# Designing a minibinder against L-rhamnose 1-epimerase

The target is a bacterial L-rhamnose 1-epimerase.

Target sequence: MERFAWKATVKEGKLEEYKYRHANIWPEMKQVLKEAGISNYTIWNVGNELFGYFECEKGVAYAEKYQAESPVVDKWNEYMKDVMVMEMDPKTGAQPKMQQVFFLP

Starting binder sequence: SRRRVRELADEIEAELQAAARSGEIPDFTPEEATTVANYVRNLAEEGLTAALLVRMVRRMLRQFADDDEPAMQRIMRLVEELGVELEQ

Co-folded model of the target and the binder:
Amino acid sequence: MERFAWKATVKEGKLEEYKYRHANIWPEMKQVLKEAGISNYTIWNVGNELFGYFECEKGVAYAEKYQAESPVVDKWNEYMKDVMVMEMDPKTGAQPKMQQVFFLP
Amino acid sequence: SRRRVRELADEIEAELQAAARSGEIPDFTPEEATTVANYVRNLAEEGLTAALLVRMVRRMLRQFADDDEPAMQRIMRLVEELGVELEQ
């Protein structure tokens, strides 16, 4: 069981829309997350800053690859682009990765 | 070839920069063009299949442009060539 955390930013004025869309997450998007081995998924905010956490029973690498290959994730990303700030590491172009600094089982 | 991979990555960046500077892709900046070009270069080092490389780059670019826009089509043709070159 591996753990993953991410950080993102909601566009100014779009936090309520972000919440609405997750409360009404597509059944097919939920299925992709299950098939990726993702569980215990929570998303938290302070202002427009988002913090996500989930657990990966098949490992983070598997979960990342499964989602990268999914046409459903493509559609979800397209759907969400008007409410999310795109955050890219200027050196890698990828989302910045968060580091786990503490774990108490 | 390694030289051809480098040439394609450079050509992809040139097309991204041209689209940003000309305004052909609205609200797309030269800084963002550089960042996307770096994303492509990093993906090229990950041993992806051509299909996965194309999918991931298209996903990134769709945040800025629709599939039918001429700049998107030009850039994605080069990404497809890069994917084929990487599989050799």

Every structure and outcome here is computed by a model, not measured in an assay.

## The face formed by helices 2 and 3

Trial 1 combines Y39R in binder helix 2 with M60K in helix 3, and the model expects binding to fall. Two largely hydrophobic side chains become positively charged, but neither this variant nor the starting design docks convincingly, so there are no contacts to explain the loss.

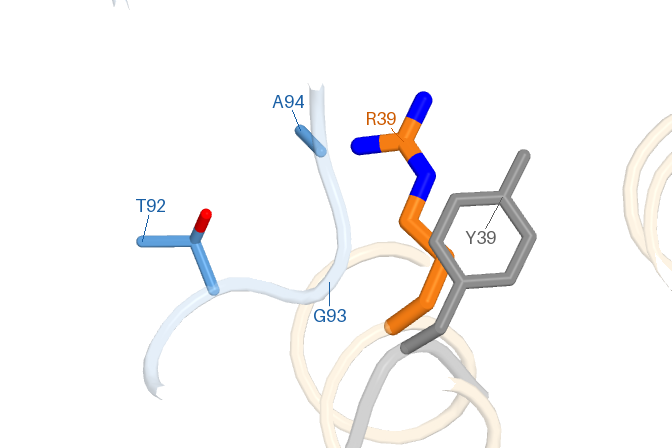
Y39R beside target Thr92, Gly93 and Ala94, with the old side chain gray, the new one orange and target residues blue. Dashes in these pictures mark polar contacts in a single prediction; the text counts only contacts that most of the models share.

With L52V and F64I in helix 3, predicted binding in trial 2 is weaker than for the starting design. Both mutations bring smaller, beta-branched side chains, which generally suit helices less well, though without a reliable pose that explanation is a guess.

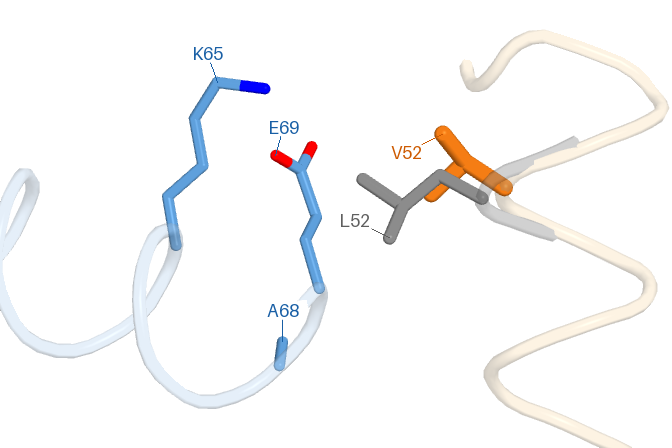
L52V with target Lys65, Ala68 and Glu69.

Carrying M60I, the binder in trial 3 forms a predicted interaction that roughly matches that of the start. A flexible hydrophobic side chain becomes a stiffer one, and the binder's placement remains uncertain.

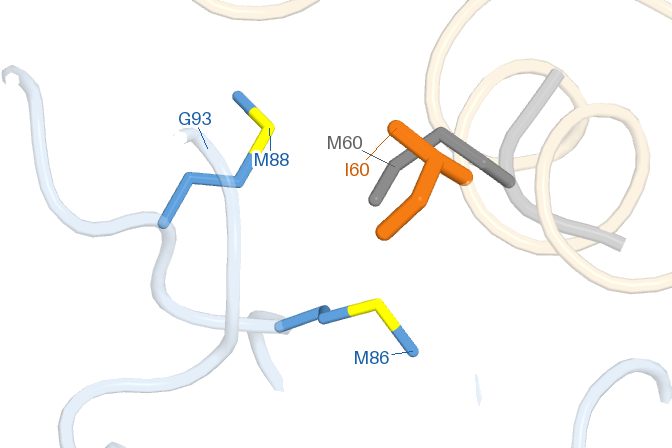
M60I with target Met86, Met88 and Gly93.

What V36N and R59D do in trial 4 is reduce predicted binding. One makes a hydrophobic spot on helix 2 polar, and the other reverses a charge on helix 3. There is still no dependable pose, and their effects cannot be separated.

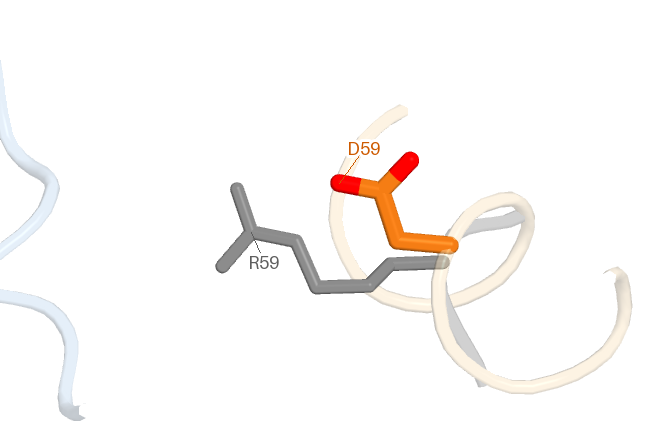
R59D, with the old binder laid onto the new pose and no target residue close enough to draw.

## Along helix 3

For Q63W in trial 5, the model expects binding to rise. The binder now takes a defined position, with its Trp63 lying against target Lys81, Met84, Val85 and Met86. The broad indole ring probably covers this mostly hydrophobic patch in a way that polar glutamine cannot. Q63W is carried forward in the best design so far.

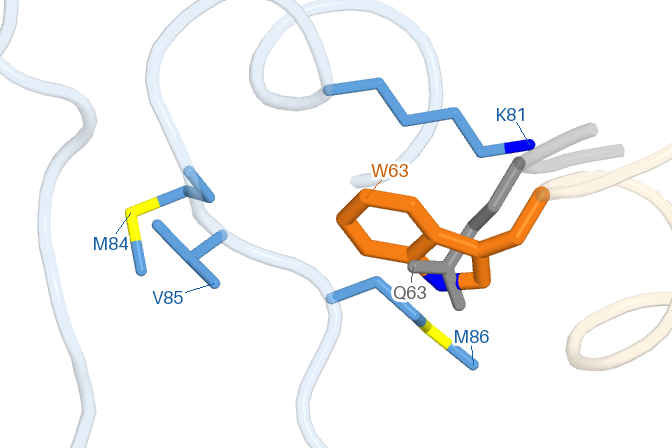
Q63W with target Lys81, Met84, Val85 and Met86.

With R59E added in trial 6, predicted binding is far weaker than for the best design so far. Binder Arg59 makes a salt bridge with target Asp74, rests against target Ala68 and hydrogen-bonds to its backbone. With glutamate there, the defined pose disappears. The likely reason is that glutamate cannot donate that hydrogen bond and brings a negative charge toward the aspartate.

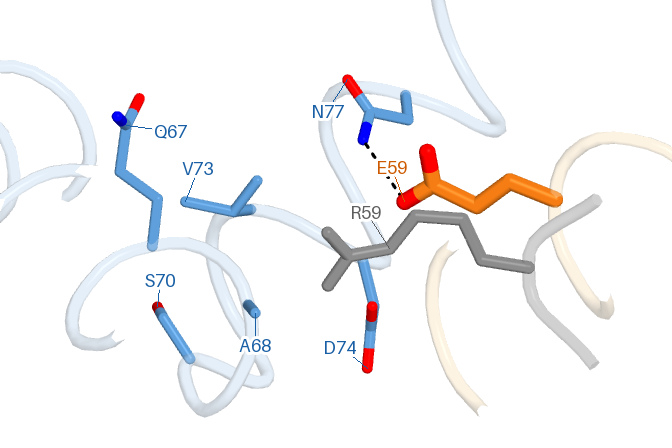
R59E with target residues including Ala68, Ser70 and Asp74.

Carrying L52I and R55Y, the binder in trial 7 forms a weaker predicted interaction than the best design so far. Binder Leu52 touches target Ala68 and Glu69, whereas Ile52 meets target Glu64. Binder Arg55 contacts target Glu69 and pairs with Asp74, whereas Tyr55 leans on target Ala68 and hydrogen-bonds to Asn77.

The whole binder shifts. New contacts appear, including a salt bridge from binder Glu46 to target Lys97, but binder Arg59 loses its bonds to target Ala68 and Asp74. The gains apparently fail to make up for losing both salt bridges to that aspartate.

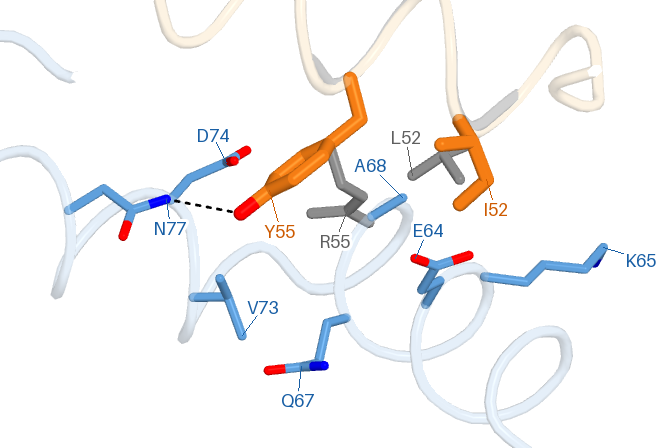
R55Y and L52I, with the old binder laid onto the new pose, near target Glu64, Ala68, Asp74 and Asn77.

What R62S and W63T do in trial 8 is sharply reduce predicted binding. Binder Arg62 forms a salt bridge with target Glu78, although it also sits near the like charge of target Lys81, and binder Trp63 covers the hydrophobic patch. With both shortened, the model no longer places the binder reliably. Losing the indole plausibly matters, given trial 5, but its share is not isolated here.

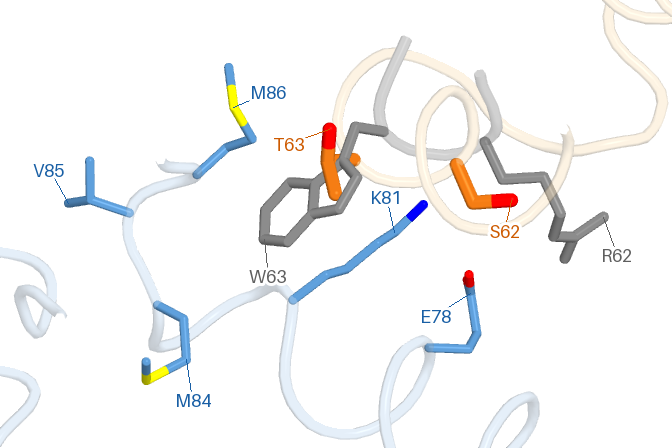
W63T and R62S with target Glu78, Lys81, Met84, Val85 and Met86.

For M60K in trial 9, the model expects binding to rise greatly. Binder Met60 lies against target Met86 and Met88. Lysine keeps the Met88 contact and adds a hydrogen bond to the backbone of target Gly93. Its hydrocarbon stem seems to stand in for methionine while its amino group fastens the target loop, something the isoleucine of trial 3 could not offer.

The same mutation is part of the losing pair in trial 1, where Y39R or the absence of binder Trp63 may mask its value. The best design so far now carries Q63W and M60K.

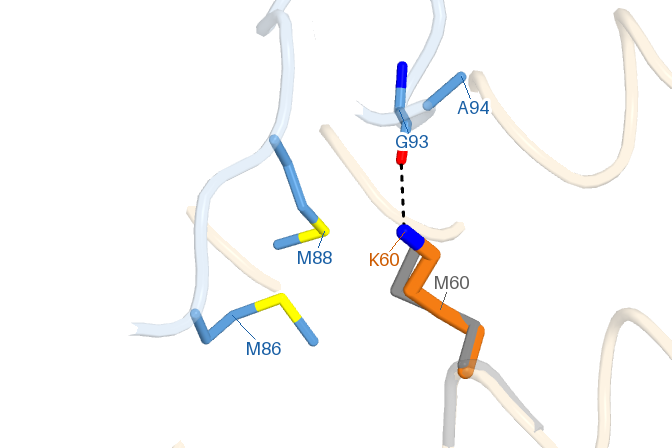
M60K with target Met86, Met88, Gly93 and Ala94.

## Helix 4, helix 2 and the interface rim

With E81R in binder helix 4, predicted binding in trial 10 is about the same as for the best design so far. Neither side chain makes a lasting contact with the target, which probably explains why the charge reversal matters so little. It is not kept.

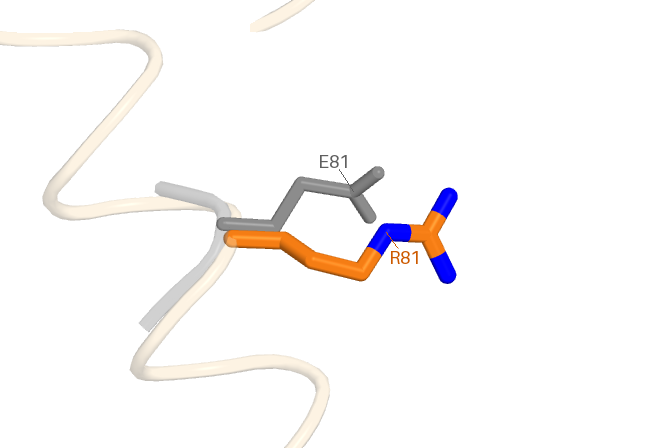
E81R, with no target residue close enough to draw.

Carrying Y39W in helix 2, the binder in trial 11 forms a weaker predicted interaction. Binder Tyr39 lies over target Gly93 and Ala94, while tryptophan sits over Thr92 and Gly93. Binder Asn38 and Asn42 also lose their hydrogen bonds to the target backbone at Pro90, Lys91 and Thr92. The larger ring seems to disturb its neighbors' fit against this loop.

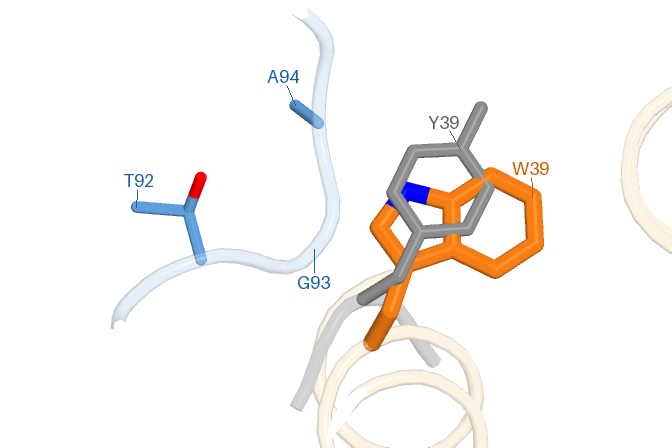
Y39W with target Thr92, Gly93 and Ala94.

What E32P and T35A do in trial 12 is lower predicted binding. In helix 2, Pro32 only grazes target Met88, against which Glu32 rests, while Ala35 retains threonine's contacts with target Met88 and Pro90. Binder Asn42 loses its hydrogen bonds to the loop, although binder Asn38, Tyr39 and Phe64 gain contacts. Helix 2 may be seated less favorably, but neither mutation can be blamed alone.

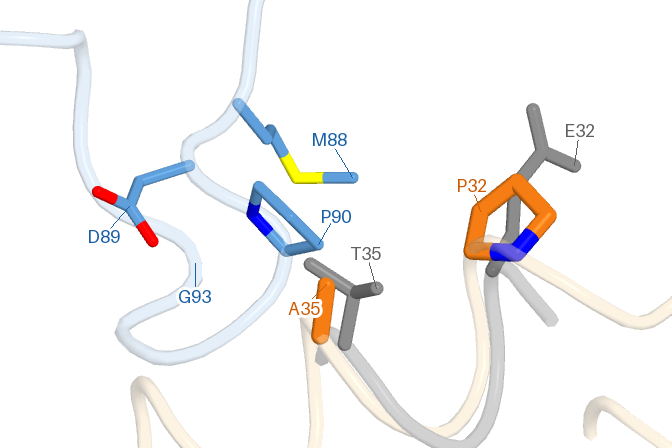
T35A and E32P with target Met88, Asp89, Pro90 and Gly93.

For L52F, back on helix 3 in trial 13, the model expects binding to fall. Leucine touches target Ala68 in the best design so far, and phenylalanine reaches both Ala68 and Glu69. These contacts do not explain the loss.

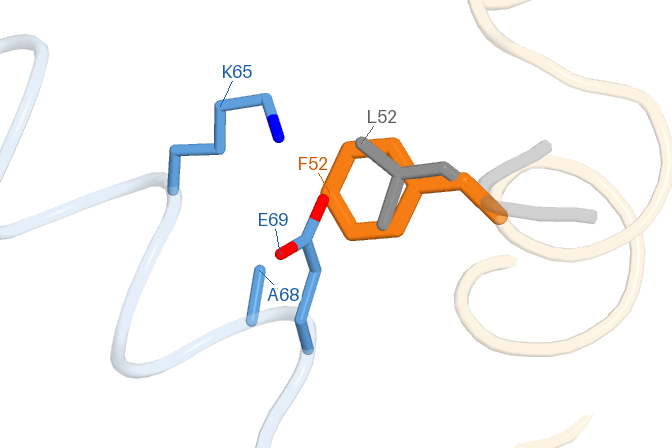
L52F with target Lys65, Ala68 and Glu69.

With E32T in place in trial 14, predicted binding is about unchanged, and the mutation is not kept. Threonine only brushes target Met88, so glutamate's fuller contact appears dispensable. That suggests the loss in trial 12 involves something else, perhaps proline's backbone constraints or the accompanying T35A.

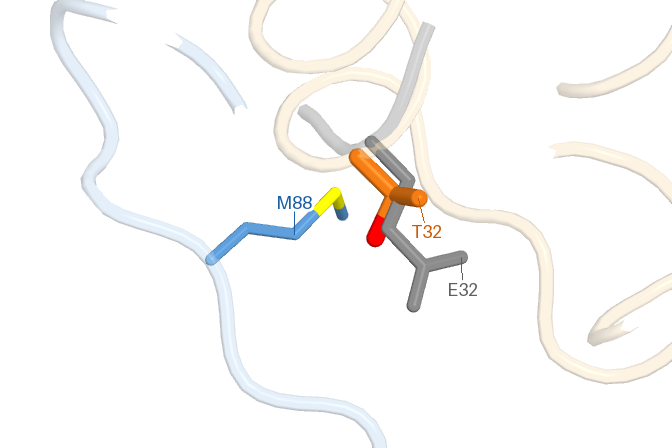
E32T with target Met88.

Carrying T35D, the binder in trial 15 forms a weaker predicted interaction than the best design so far. Binder Thr35 nestles against target Met88 and Pro90, but aspartate keeps only Met88. Added contacts from binder Asn42 and Phe64 do not compensate. A carboxylate is probably costly to place against such a nonpolar surface.

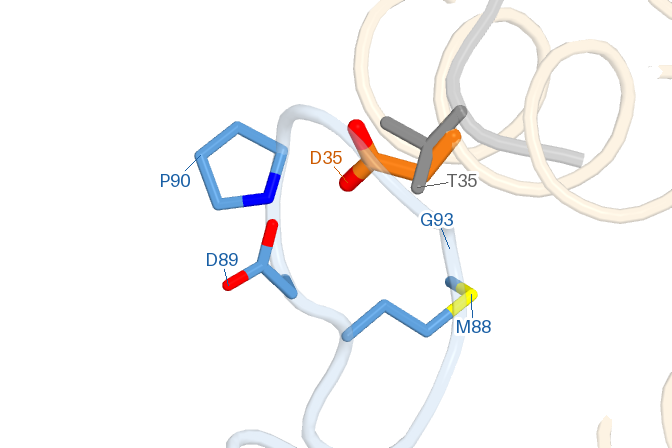
T35D with target Met88, Asp89, Pro90 and Gly93.

## Helix 3 and the loop before it

What R55K and R59N do in trial 16 is boost predicted binding. Beforehand, both binder arginines pair with target Asp74, and Arg59 also hydrogen-bonds to the target backbone at Gln67, Ala68 and Ser70. Afterward, binder Lys55 keeps a salt bridge to Asp74 and takes over the bond to Ala68, while binder Asn59 hydrogen-bonds to Asp74.

Elsewhere, binder Leu52 leaves target Ala68, and binder Arg62 loses both its salt bridge to target Glu78 and its closeness to the positive Lys81. The shorter pair may simply fit better around the aspartate, though neither mutation can take the credit alone. Both join the best design so far.

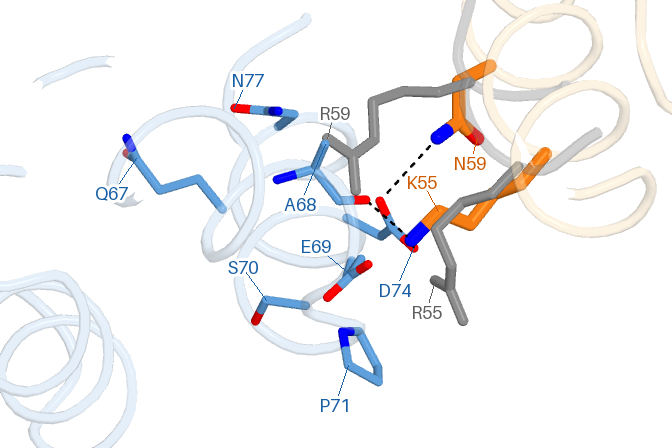
R55K and R59N with target residues including Gln67, Ala68, Ser70 and Asp74.

For L48Y in trial 17, the model expects binding to hold. Neither leucine nor tyrosine at this binder loop position engages the target consistently, so the ring presumably has nothing to add. It is not kept.

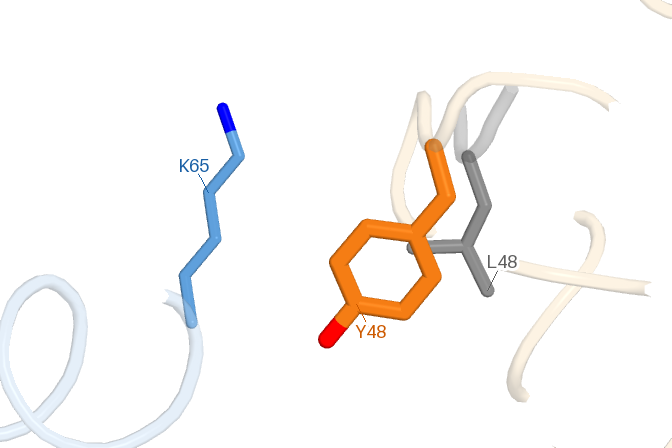
L48Y with target Lys65.

## The whole interface

The overall best design comes from trial 16 and carries R55K, R59N, M60K and Q63W. It is predicted to bind far better than the start, with a confidently modelled interface.

Final binder sequence: SRRRVRELADEIEAELQAAARSGEIPDFTPEEATTVANYVRNLAEEGLTAALLVKMVRNKLRWFADDDEPAMQRIMRLVEELGVELEQ

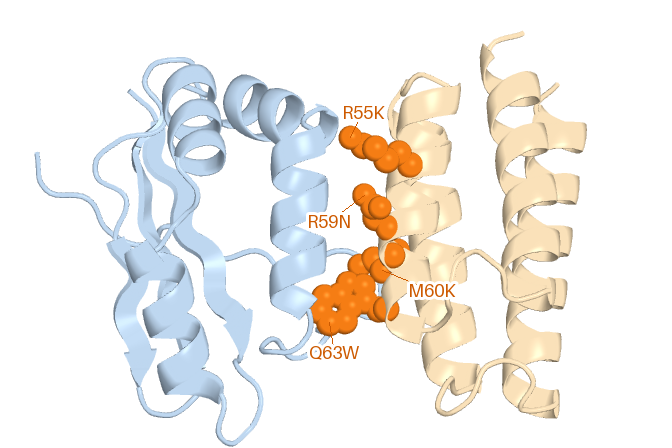
The final complex, with the target pale blue, the binder pale orange and side chains that differ from the start as orange spheres.

The predictions favor three anchors on binder helix 3. Position 63 wants a large aromatic side chain, here tryptophan, against target Lys81 and Met84 to Met86, with binder Phe64 alongside on target Met86 and Met88. Position 60 then favors lysine, which lies along target Met88 and reaches the Gly93 backbone. Positions 55 and 59 favor partners for target Asp74, and the best pair tried is a positive lysine with a neutral, hydrogen-bonding asparagine.

On helix 2, the predictions favor preserving the fit to the target loop from Met88 to Ala94, with binder Thr35 and Tyr39 providing packing and Asn38 and Asn42 bonding to the backbone. They argue against acidic side chains at binder positions 35 and 59, bulkier rings at 39 and 52, and shortening 62 and 63 together. The mutations tried at binder positions 48 and 81, which make no steady contact, bring no predicted gain.